Nanobody variants against a RusA family endodeoxyribonuclease

The target is a RusA family crossover junction endodeoxyribonuclease from Bacillales.

Target sequence: MHKLFIPIVPMGAVRTTQKQKFVDERAKRYFTYKQHIALLAKQHIKMPSANPILADITFYMPIPNSWSQKKKERYNGAIHKSKPDIDNLIKGLFDSLNKIAWKDDNQVYEVHSKKIYSFNPGIGVEIWESEEEY

Starting nanobody, numbered sequentially along the chain: QVQLVESGGGMVQPGGSLRLSCAASGFTFREYGMSWVRRAPGKGPEWVSYINSEFGLKDYADSVKGRFTISRDNAKNTLYLQMNSLKPEDTALYYCARDNPNFHRGDYDIWGQGTQVTVSS

Every structure and effect described here is predicted, and none rests on a binding measurement.

1. The first design makes the swap E54R in CDR2 and gives a predicted gain over the start. The glutamate forms a salt bridge with target K114. Arginine pairs instead with target D56 and hydrogen-bonds to the backbone of target I57, both on a strand. These bonds apparently outweigh the cost of a positive charge lying against K114. The R54 design becomes the running best.

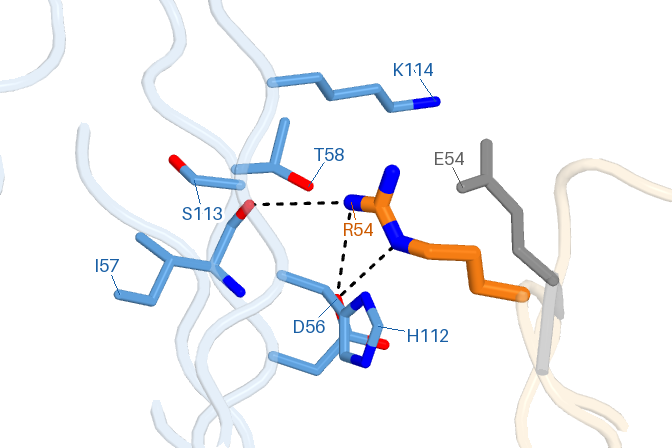
E54R, with the old side chain in gray, the new one in orange and target residues, including D56, I57 and K114, in blue. Here and below, any dashes link polar atoms that lie close in one sampled model; the description keeps to bonds found in a majority of the models.

2. R105M, in CDR3, leaves the prediction essentially unchanged. Methionine lies against target M1 and K3 as arginine does, and the main-chain hydrogen bond with K3 survives. The positive charge therefore seems dispensable. The running best keeps R105.

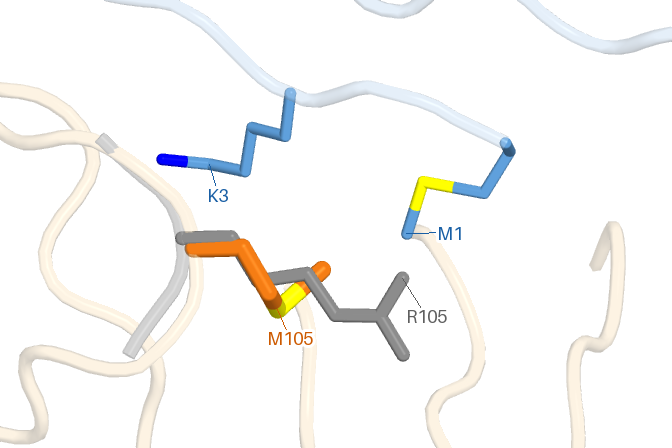
R105M beside target M1 and K3.

3. With F55S in CDR2, the design comes out about level with the running best. The phenyl ring rests on target D56 and H112, which serine only grazes. Elsewhere, binder R54 picks up contact with H112, while binder H104 lets go of target L4 and F5. R54 may partly cover for the missing ring, or the ring may simply contribute little. F55 stays.

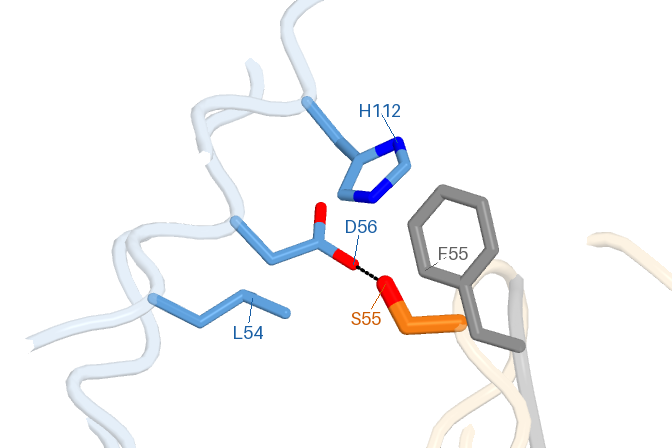
F55S with target L54, D56 and H112.

4. N102I in CDR3 brings a predicted loss. Isoleucine touches the same target residues as asparagine, F5 and N120, and binder F55 gains contact with target L54. Further along CDR3, however, H104 loses its hydrogen bond to target H44, and R105 its main-chain bond with target K3. The β-branched side chain may shift the loop, and the swap is dropped.

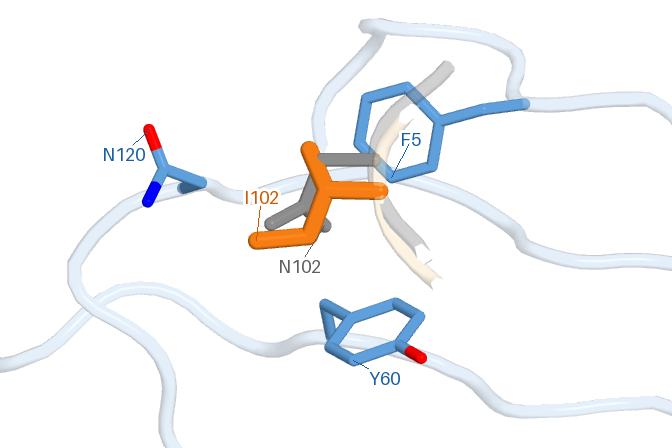
N102I near target F5, Y60 and N120.

5. The CDR3 swap R105P results in a predicted loss and is set aside. Proline still touches target K3, but the main-chain bond with it goes, as does contact with target M1. Binder N100 and F103 also lose their backbone bonds to K3, and H104 comes off target L4. Proline has no amide hydrogen and restricts the backbone, which probably spoils the pairing with this target strand.

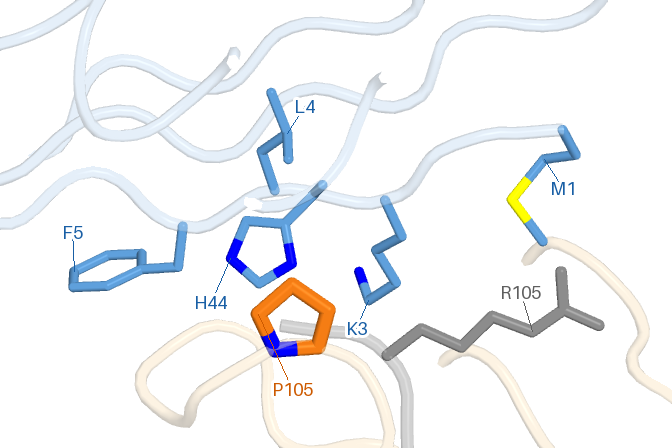
R105P with target M1, K3, L4, F5 and H44.

6. F103Y, in CDR3, makes no appreciable difference to the prediction. Either residue hydrogen-bonds to target K3 through its backbone, and the added hydroxyl finds no partner on the target. The running best retains F103.

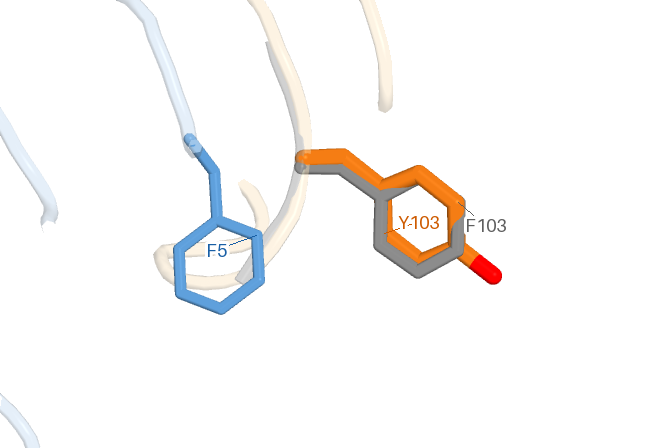
F103Y next to target F5.

7. A large predicted loss follows D59M in CDR2. The aspartate sits against target W128; with methionine, the nanobody cannot be placed reliably on the target, so there are no new contacts to interpret. A hydrophobic side chain might look a natural partner for tryptophan, but aspartate's short reach or charge may matter in a way its contacts do not reveal. D59 is kept.

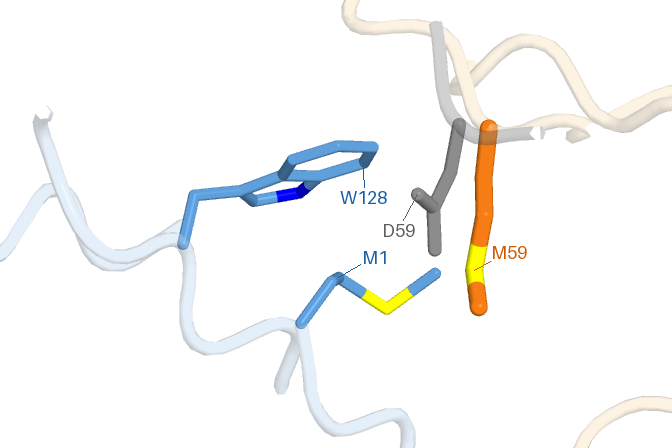
D59M with target M1 and W128.

8. N102F in CDR3 produces a large predicted gain. Phenylalanine keeps the contacts with target F5 and N120 and also reaches target Y60. The likely benefit is a flat ring settling against aromatic side chains from the target's strands. Hydrophobicity alone seems insufficient, since isoleucine does not reach Y60 and gives a loss. F102 joins R54 in the running best.

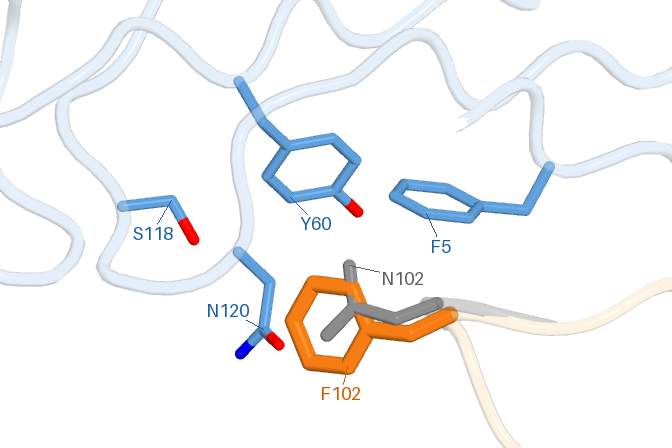
N102F among target F5, Y60, S118 and N120.

9. Removing the neighbouring CDR3 side chain, F103G, yields a predicted gain. The backbone hydrogen bond to target K3 is there before and after, so the contacts do not explain the result. Glycine may let the loop adopt a more comfortable conformation than either aromatic residue allows. G103 is carried forward.

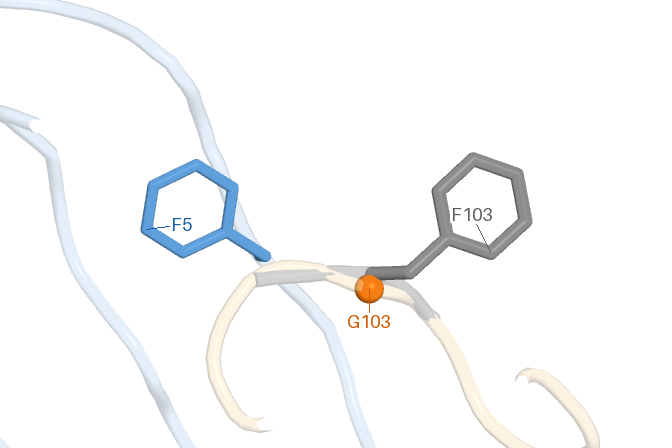
F103G beside target F5.

10. For Y50E in CDR2, the outcome is a predicted loss. Tyrosine lies against target M1, E126 and W128 and hydrogen-bonds to E126. Glutamate still touches M1 and W128 but loses E126 altogether. An acid is presumably a poor substitute for a hydrogen-bond donor facing a target carboxylate, and Y50 remains.

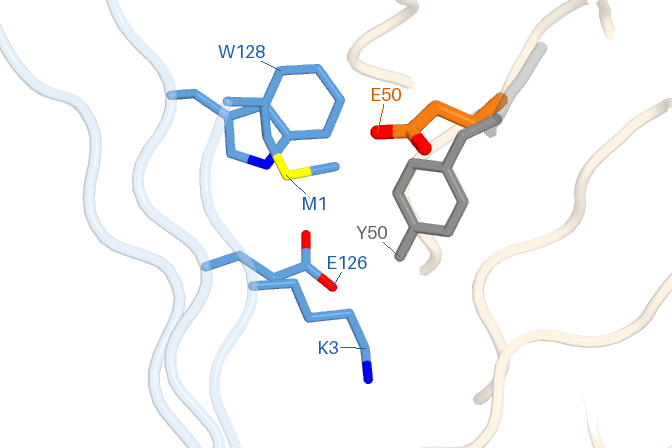
Y50E with target M1, K3, E126 and W128.

11. F55L in CDR2 gives a predicted gain. Leucine keeps the contact with target H112 and trades target D56 for target L54, a better match for a nonpolar side chain. Binder R54 also gains a hydrogen bond to the backbone of H112. Either change could account for the benefit, and neither appears with serine. L55 enters the running best.

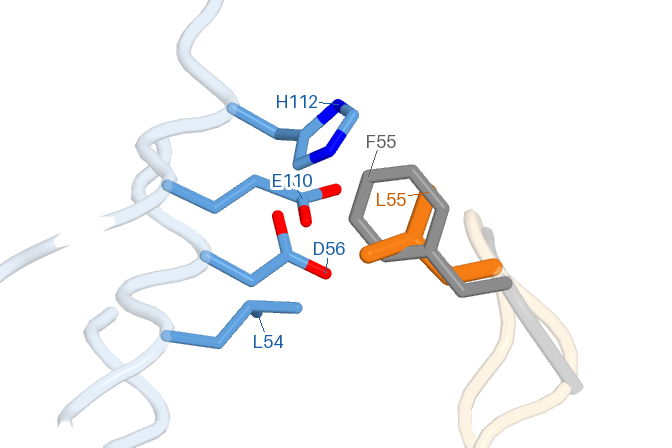
F55L among target L54, D56, E110 and H112.

12. R105P, now made in the CDR3 that carries F102 and G103, registers a predicted loss. In the running best, arginine hydrogen-bonds to the backbone of target M1 and pairs main chain to main chain with target K3. Proline merely leans on K3, and binder H104 loses its hold on target L4 and F5. The broken backbone pairing is common to both proline designs and is the likeliest cause. R105 stays.

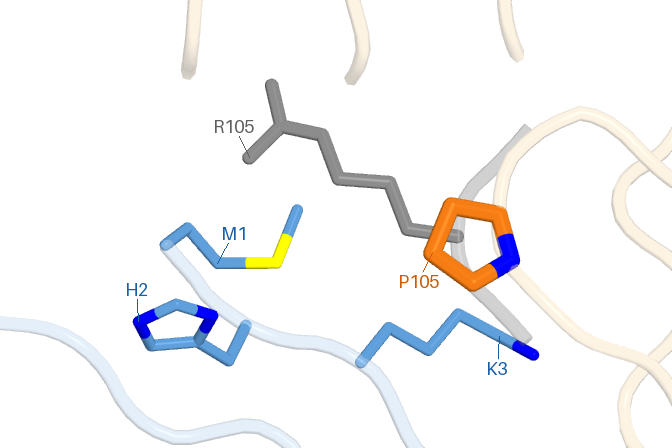
R105P beside target M1, H2 and K3.

13. Asparagine at the same position, R105N, is predicted to be about neutral. It preserves the main-chain pairing with target K3, hydrogen-bonds to the backbone of target M1 and K3, and lies against target H2 and K3. Binder D59 also gains a bond to the M1 backbone. The extra contacts bring no clear advantage, which fits a position that works mainly through its own backbone. The swap is not adopted.

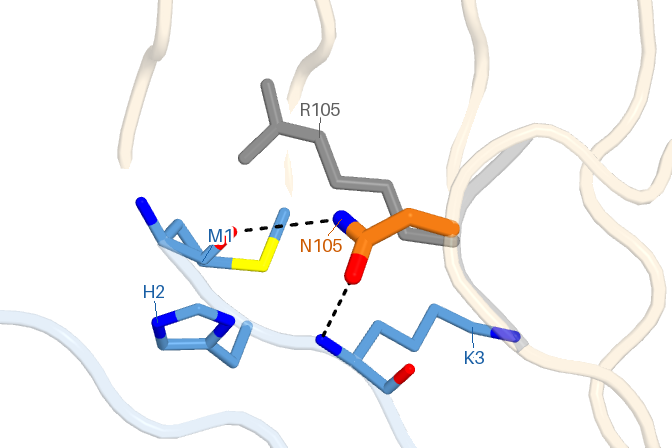
R105N beside target M1, H2 and K3.

14. L55H in CDR2 leads to a predicted loss. Histidine adds a hydrogen bond to target H112 but gives up target L54, while binder R54 loses its bond to the H112 backbone and its contact with target S113. The new polar bond apparently cannot make up for undoing what leucine brings, so L55 is retained.

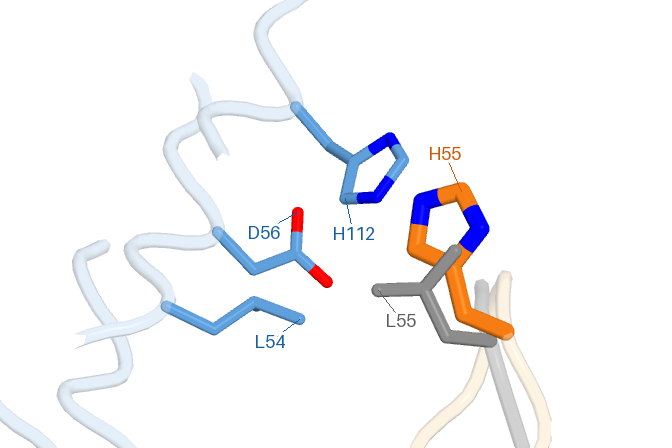
L55H with target L54, D56 and H112.

15. The design with L57Y in CDR2 shows a predicted loss. Both side chains sit against target L54 and W128, so the contacts offer no clear reason. The larger, more rigid tyrosine may fit this nonpolar patch less snugly. The running best keeps its leucine.

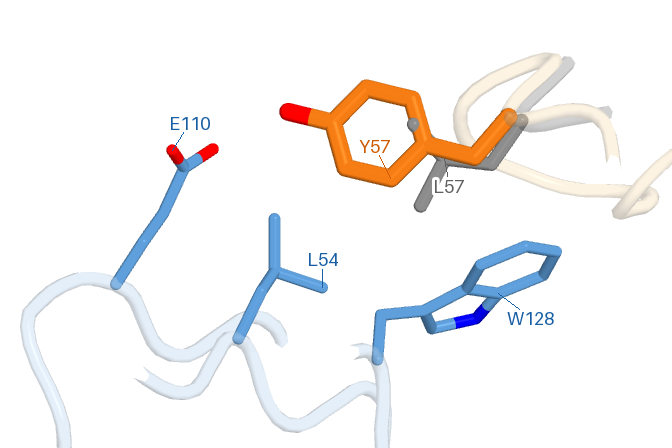
L57Y near target L54, E110 and W128.

16. H104S in CDR3 leaves the prediction about where it is. Histidine touches target L4 and F5 on the strand and target L40 and H44 on a helix, hydrogen-bonding to H44 and to the F5 backbone. Serine keeps only the bond to the F5 backbone, which suggests that the reach toward the helix adds little. H104 stays in place.

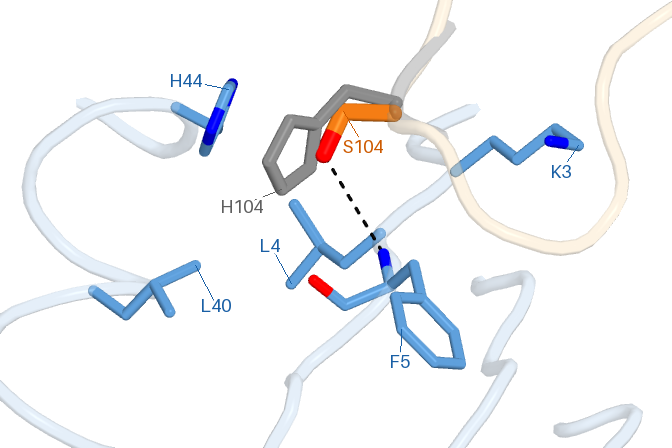
H104S with target K3, L4, F5, L40 and H44.

The best design overall carries E54R, F55L, N102F and F103G. It shows a large predicted gain over the start, and its interface is modelled with confidence.

Final sequence: QVQLVESGGGMVQPGGSLRLSCAASGFTFREYGMSWVRRAPGKGPEWVSYINSRLGLKDYADSVKGRFTISRDNAKNTLYLQMNSLKPEDTALYYCARDNPFGHRGDYDIWGQGTQVTVSS

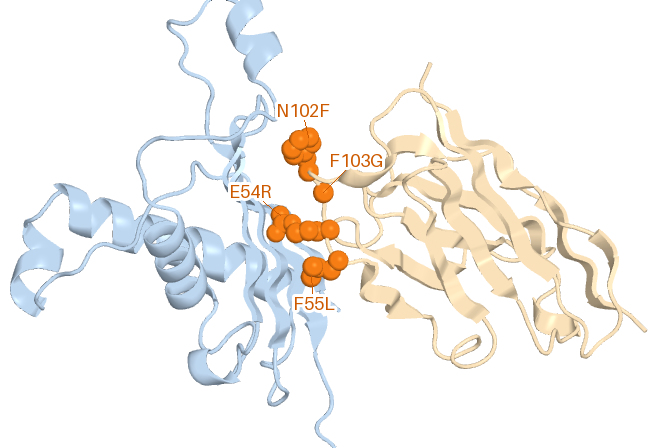
The whole final complex, with the target in pale blue, the binder in pale orange and the side chains that differ from the start as orange spheres.

The predictions favor a binder that engages the target's strands with both CDR2 and CDR3. In CDR3, the largest predicted gain comes from phenylalanine at 102, against target F5 and Y60. Much of the remaining loop appears to work through backbone hydrogen bonds, made from positions 100, 103 and 105 to target K3. Glycine is preferred at 103, histidine or serine serves at 104, and arginine, methionine and asparagine are about equivalent at 105.

In CDR2, the predictions favor tyrosine at 50 to bond with target E126, arginine at 54 to pair with target D56, and leucines at 55 and 57 to cover target L54, H112 and W128. Aspartate is best kept at 59, beside W128. Binder N52 bonds to target D56 and E126, though no swap tests it.

The choices to avoid, on these predictions, are methionine at 59 above all, then proline at 105, isoleucine at 102, glutamate at 50 or 54, histidine at 55 and tyrosine at 57.